User: The target is a DUF2171 domain-containing protein from Deinococcus.

Target sequence: MELDNDLVSGLPIICADDFIHGHAESVESEYLVTTPMEDGQRHFIPLNVVDHVDDGVYLNITSDELQQLL

Starting nanobody, numbered sequentially along the chain: QVQLVETGGGLVQAGGSLRLSCVASGGFSNVYFIGWFRQAPGKERDFVAGIKISDGSTYYQDSVKGRFTISRDNAKNTVYLQMNSLKPEDTAVYYCKALVLVGPGPQRVTTVWGRGTLVTVSS

Expert: Every structure and effect on binding here is a computed estimate, plausible but not measured.

User: What does mutating the binder's leucine 99 to valine do?

Expert: It is expected to reduce affinity. Leu99, in CDR3, rests against the target's Asp55, and with valine the complex cannot be modelled reliably. The shorter side chain may not reach far enough.

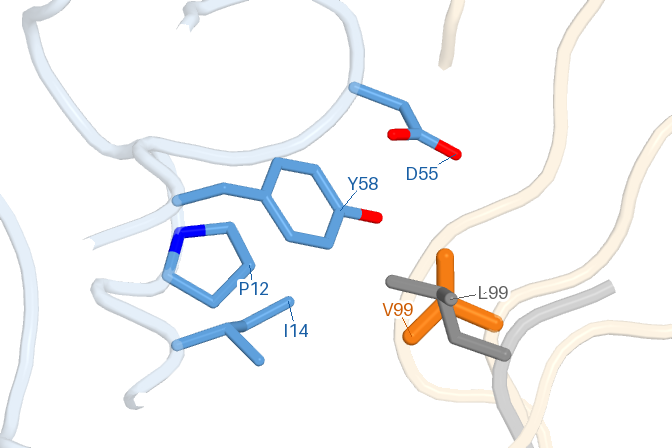
Leucine 99 to valine near target Pro12, Ile14, Asp55 and Tyr58, with the old side chain gray, the new orange and target residues blue. The close-ups each come from a single predicted structure, whose polar contacts are dashed; the text follows the consensus of the predictions, so the two can differ.

User: And valine 109 to aspartate, also in CDR3?

Expert: That is a large predicted loss. Val109 nestles against target Ile14 and Ile20 and forms a backbone hydrogen bond with Asp18. The variant has no dependable placement, probably because a charge suits that greasy patch poorly.

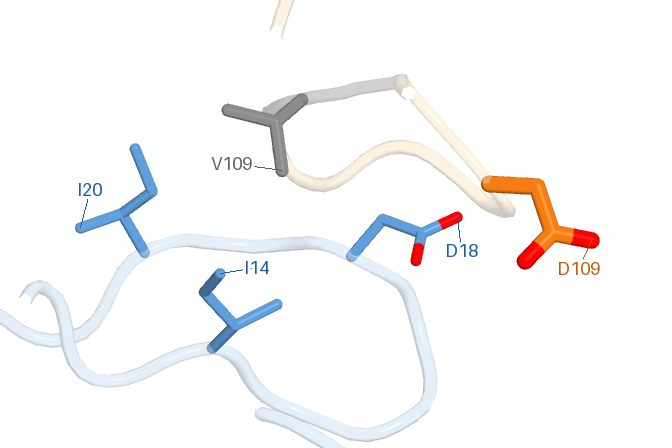
Valine 109 to aspartate, overlaid on the earlier pose, with target Ile14, Asp18 and Ile20.

User: What about tyrosine 59 to threonine in CDR2?

Expert: It is predicted to be harmless but no help, so it is not kept. Tyr59 touches target Gly10 and Leu11 and hydrogen-bonds to the Gly10 backbone. Threonine retains only the Leu11 contact, suggesting that bond is dispensable here.

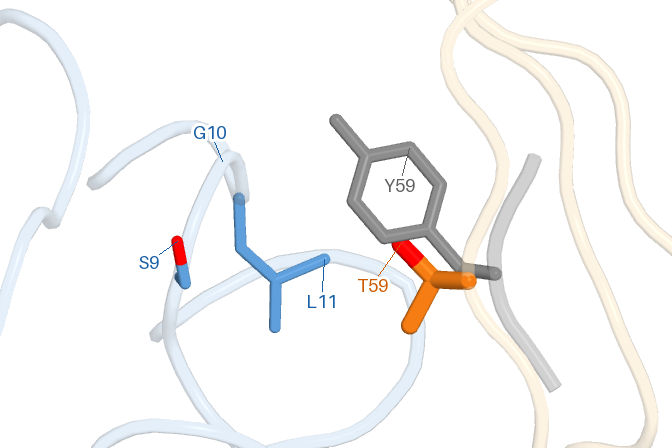
Tyrosine 59 to threonine beside target Ser9, Gly10 and Leu11.

User: Suppose leucine 101 goes to tyrosine and valine 109 to histidine?

Expert: The pair is expected to reduce affinity sharply, and the binding mode becomes uncertain. CDR3's Leu101 only grazes target Ile20, whereas Val109 sits against both isoleucines. Bulky, polar histidine is the likelier culprit, though this step cannot separate them.

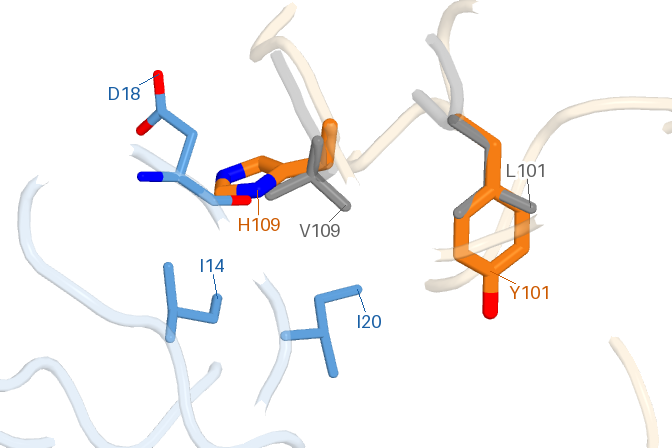
Leucine 101 to tyrosine and valine 109 to histidine near target Ile14, Asp18 and Ile20.

User: Next, tyrosine 32 to leucine in CDR1, with glutamine 107 to valine in CDR3?

Expert: This is a predicted gain and becomes the current lead. Leu32 keeps tyrosine's contact with target Pro12 but gives up His23, hydrogen bond included. Val107 preserves the backbone bond to target Ile20, and the binder's Phe33 now reaches target Leu11. Valine favors extended backbones, which might steady that bond, but either mutation could be responsible.

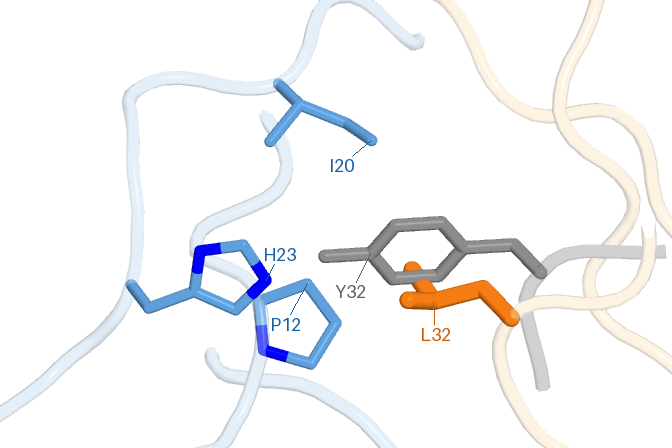
Tyrosine 32 to leucine near target Pro12, Ile20 and His23.

User: From there, lysine 97 to arginine with valine 109 to histidine?

Expert: They are predicted to be very harmful, leaving no trustworthy pose. CDR3's Lys97 forms a salt bridge with target Asp55 and a hydrogen bond with Tyr58. Arginine keeps the charge in a larger shape, but His109 could explain the loss by itself.

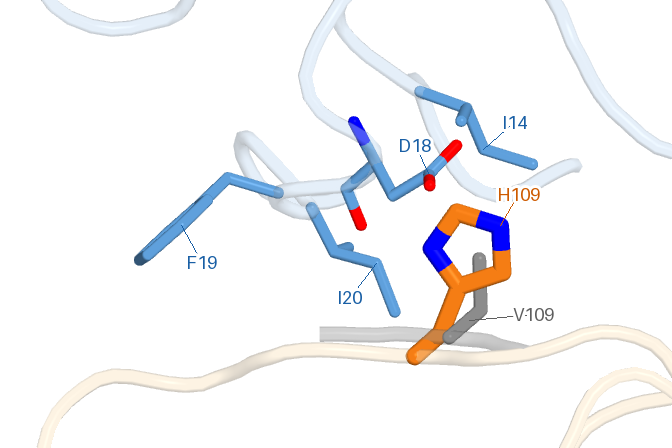
Valine 109 to histidine near target Ile14, Asp18, Phe19 and Ile20.

User: And proline 106 to isoleucine with valine 109 to histidine?

Expert: Again the predicted loss is large and the placement unclear. Pro106, in CDR3, lies against target Phe19, which isoleucine could plausibly do too. Histidine 109, common to three such losses, is the stronger suspect.

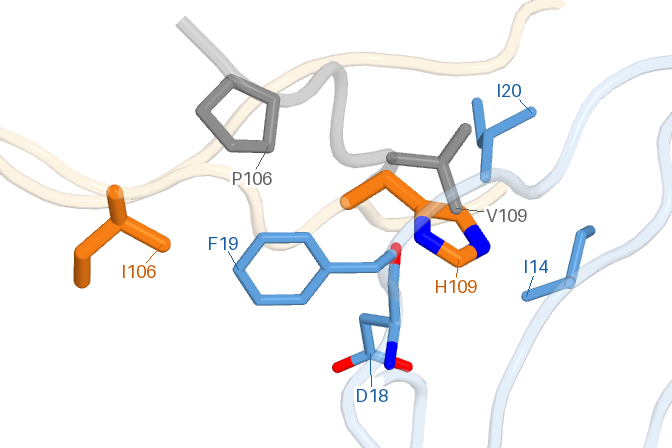
Proline 106 to isoleucine and valine 109 to histidine near target Ile14, Phe19 and Ile20.

User: What about leucine 32 to tyrosine with proline 106 to aspartate?

Expert: These mutations are expected to reduce affinity. Tyr32 regains the hydrogen bond to target His23, while Asp106 leaves Phe19 and merely brushes Ile20. Trading a nonpolar contact for a charge may contribute, but the effects are entangled.

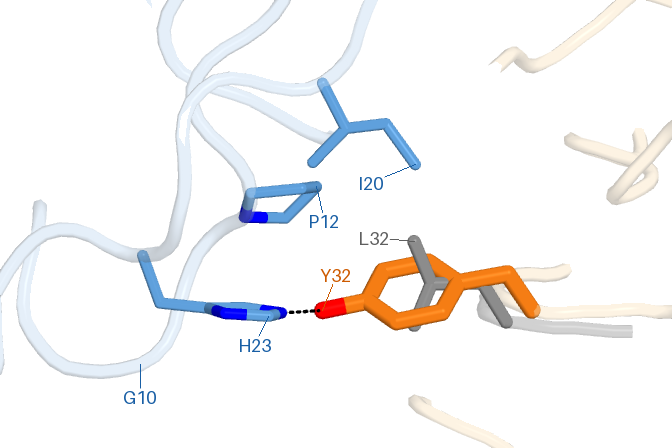
Leucine 32 to tyrosine near target Gly10, Pro12, Ile20 and His23.

User: Leucine 32 to threonine with phenylalanine 33 to histidine, both in CDR1?

Expert: A large predicted loss follows. Thr32 lets go of target Pro12, and His33 moves onto it, abandoning Leu11 and Asp55. The lead's hydrogen bonds from Lys52 and Tyr59 to the backbone of target Gly10 and Ser9 also vanish. More polar side chains here may unsettle neighboring CDR2.

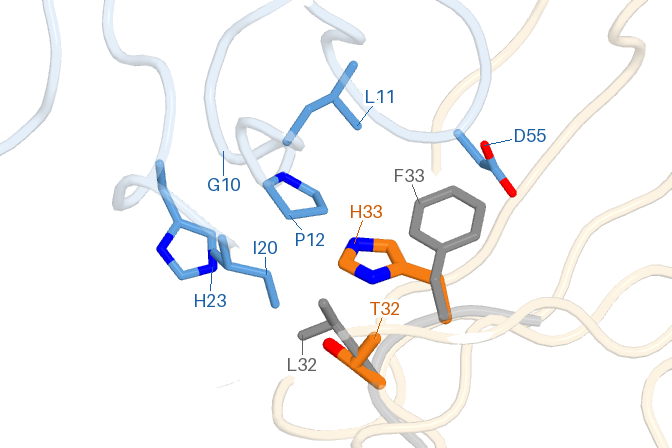
Leucine 32 to threonine and phenylalanine 33 to histidine near target Leu11, Pro12 and Asp55.

User: How about leucine 99 to glutamine with valine 107 to tyrosine?

Expert: Together they are predicted to be very harmful, and no convincing complex emerges. Glutamine puts a polar group where leucine meets target Asp55, and tyrosine adds bulk at the backbone bond to Ile20. Either could be disruptive.

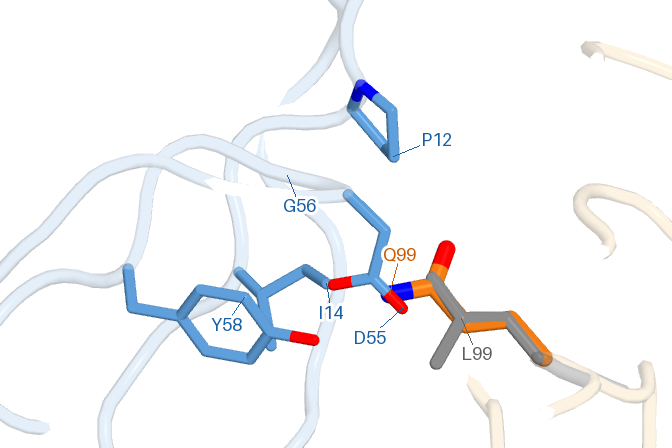
Leucine 99 to glutamine, overlaid on the earlier pose, with target Pro12, Ile14, Asp55 and Tyr58.

User: Tyrosine 59 to leucine with leucine 99 to arginine?

Expert: This step is expected to reduce affinity greatly, with the pose in doubt. Leu59 lacks the hydroxyl to bond with target Ser9, and Arg99 brings no evident benefit despite the acidic Asp55 nearby. Valine, glutamine and arginine at 99 all accompany losses, hinting that leucine's shape matters.

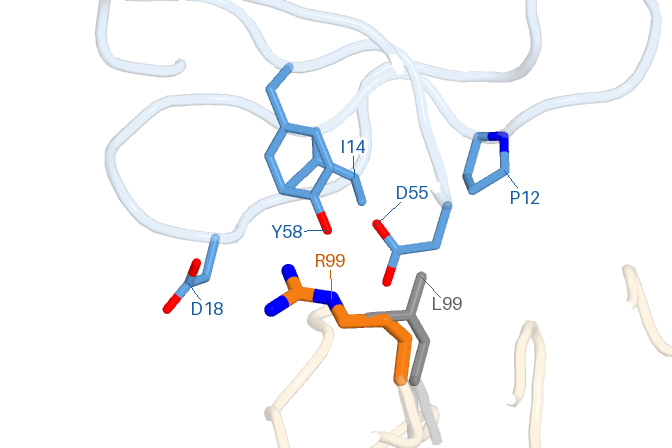
Leucine 99 to arginine near target Pro12, Ile14, Asp55 and Tyr58.

User: Leucine 101 to tyrosine with proline 106 to tyrosine?

Expert: The pair is expected to enhance affinity, and both join the current lead. Tyr101 settles against target Ile20, which leucine only skimmed. Tyr106 gives up Phe19 and hardly reaches Ile20, but the binder's Val107 picks up Phe19. Fuller cover of this hydrophobic patch may explain the gain, and Tyr101's acceptance further implicates His109 in their earlier pairing.

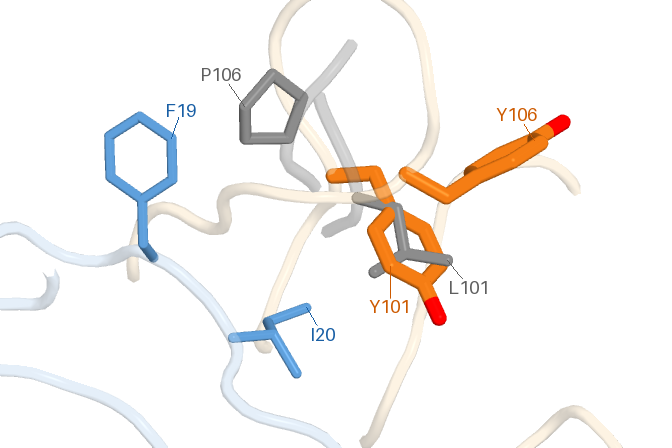
Leucine 101 to tyrosine and proline 106 to tyrosine beside target Phe19 and Ile20.

User: Now phenylalanine 33 to lysine with tyrosine 101 to leucine?

Expert: That is a predicted loss. Lys33 hydrogen-bonds to the backbone of target Asp55 but swaps Leu11 for Pro12, and the binder's Lys52 loses its bond to Gly10. Leu101 also loosens the hold on target Ile20, so the blame cannot be assigned.

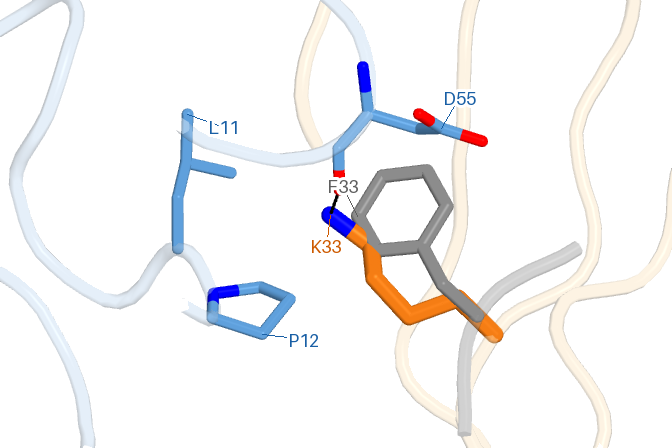
Phenylalanine 33 to lysine near target Leu11, Pro12 and Asp55.

User: And phenylalanine 33 to lysine with valine 107 to glutamine?

Expert: This too is predicted to be harmful. Gln107 keeps valine's contacts with target Phe19 and Ile20. Lys33 again bonds to the Asp55 backbone and leaves Leu11, while the binder's Lys52 switches from Gly10 to His23. Lysine, shared by both steps, is the more likely cause.

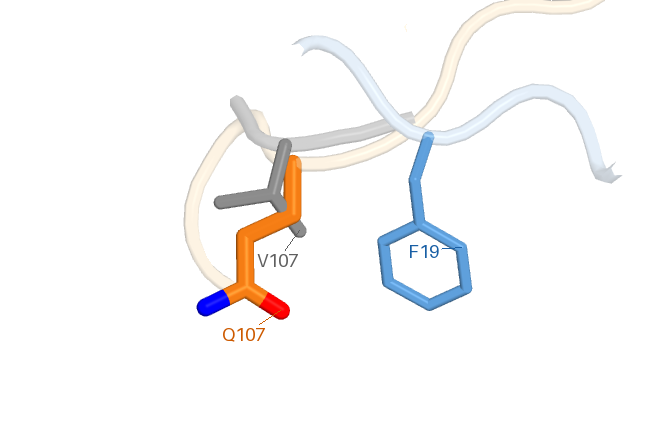
Valine 107 to glutamine beside target Phe19.

User: What does arginine 108 to tyrosine do in CDR3?

Expert: It is predicted to be neutral, so the current lead keeps arginine. Both side chains lie against target Asp18 and Phe19, suggesting the positive charge is not essential.

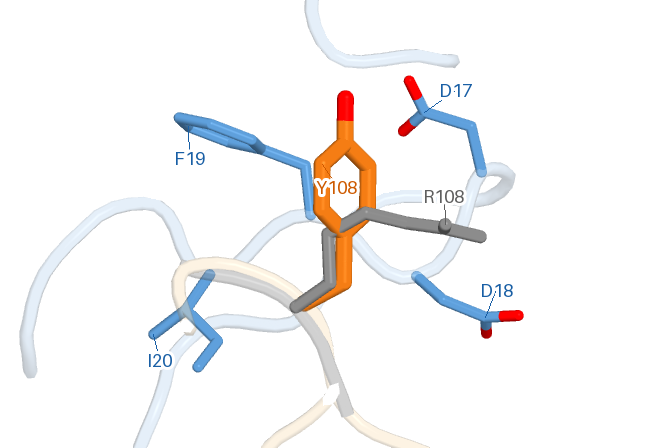
Arginine 108 to tyrosine near target Asp17, Asp18, Phe19 and Ile20.

User: Tyrosine 59 to histidine with arginine 108 to leucine?

Expert: The predicted loss is large. His59 stays on target Leu11 but drops the bond to Ser9, while Leu108 still meets Asp18 and Phe19. Threonine 59 also lacked a backbone bond without penalty in an earlier design, so the contacts do not readily explain this.

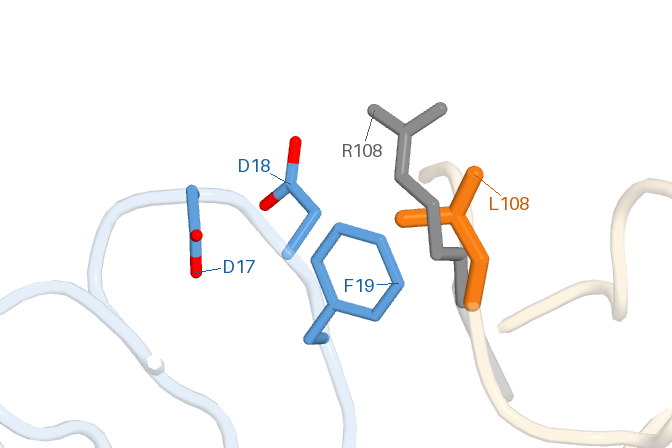
Arginine 108 to leucine near target Asp17, Asp18 and Phe19.

User: What about phenylalanine 33 to leucine alone?

Expert: It is predicted to be helpful and enters the current lead. Leu33 keeps the contact with target Asp55 and gives up Leu11, so the contacts do not account for the gain. A smaller, still nonpolar side chain may simply fit better.

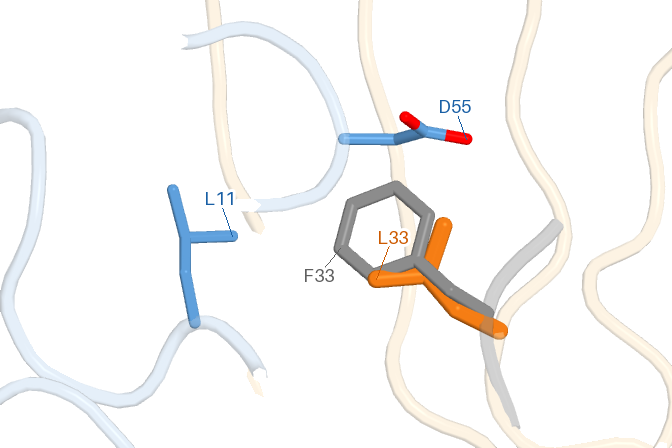
Phenylalanine 33 to leucine beside target Leu11 and Asp55.

User: Leucine 32 to tyrosine, with threonine 111 to serine in CDR3?

Expert: They are expected to reduce affinity substantially. Neither residue at 111 has a lasting target contact. Tyr32 hydrogen-bonds to target His23 and Arg108 gains a salt bridge with target Asp18, but Leu33 leaves Asp55 and Tyr59 loses its bond to Ser9.

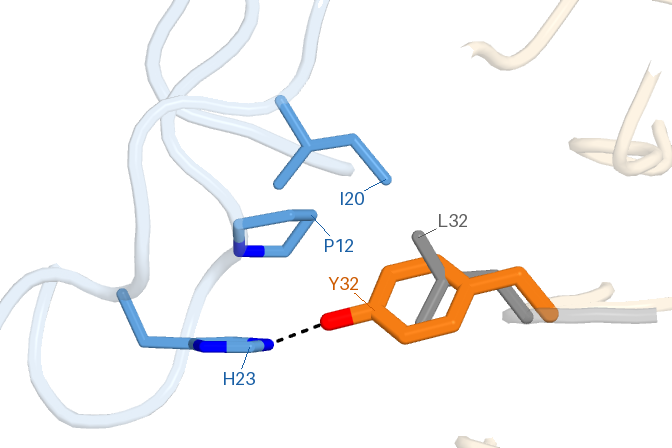
Leucine 32 to tyrosine near target Pro12, Ile20 and His23.

User: And leucine 32 to tyrosine by itself?

Expert: It is still a large predicted loss, so Ser111 is not needed to explain the previous one. Tyr32 contacts target Pro12 and bonds to His23, yet Tyr59 again loses Ser9. The larger ring may shift the binder at a cost its hydrogen bond does not repay.

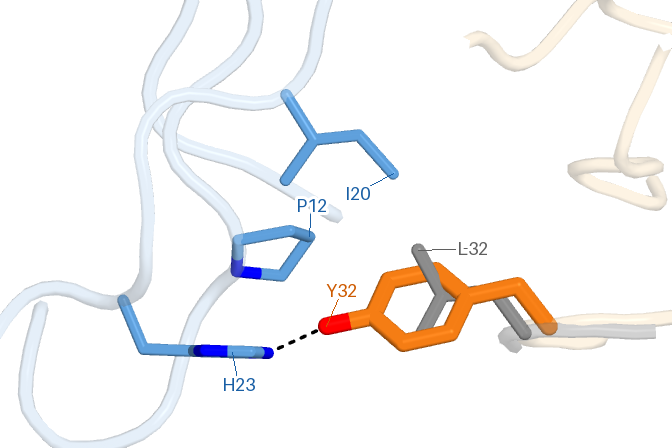
Leucine 32 to tyrosine alone, with target Pro12, Ile20 and His23.

User: Which design comes out best?

Expert: The one with Leu32, Leu33, Tyr101, Tyr106 and Val107. It has a confidently modelled interface and a large predicted gain over the start.

Final sequence: QVQLVETGGGLVQAGGSLRLSCVASGGFSNVLLIGWFRQAPGKERDFVAGIKISDGSTYYQDSVKGRFTISRDNAKNTVYLQMNSLKPEDTAVYYCKALVYVGPGYVRVTTVWGRGTLVTVSS

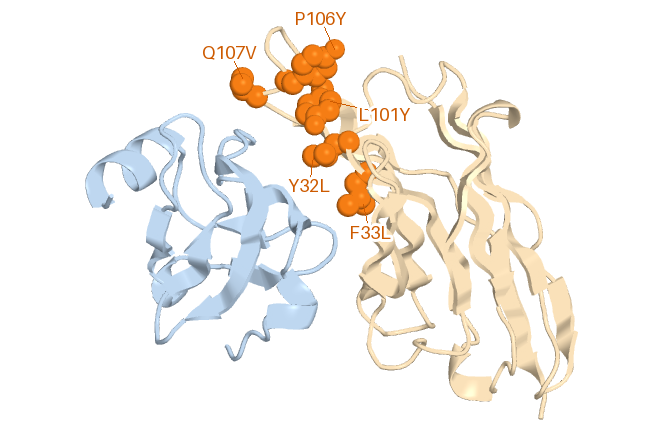
The final complex, with the target pale blue, the binder pale orange and side chains differing from the start as orange spheres.

User: What does this target want from a binder?

Expert: The predictions favor nonpolar cover for the target's Ile14, Phe19 and Ile20, supplied by compact Val109 along with Val107 and Tyr101, with backbone bonds from binder positions 107 and 109 to target Ile20 and Asp18. Around target Asp55, they favor Lys97 for the salt bridge and leucines at 33 and 99. Framework Phe37 and Phe47 also cover target Asp54 and Asp55, though neither is varied. Against target Pro12, position 32 does best as leucine, while binder Lys52 and Tyr59 bond to the target backbone at Gly10 and Ser9.

Position 108 tolerates tyrosine, as 59 does threonine in the starting design. The predictions disfavor aspartate at 109, valine at 99 and tyrosine at 32. On evidence from paired mutations only, they also argue against histidine at 109 and polar or charged residues at 33 and 99, even where these add a hydrogen bond.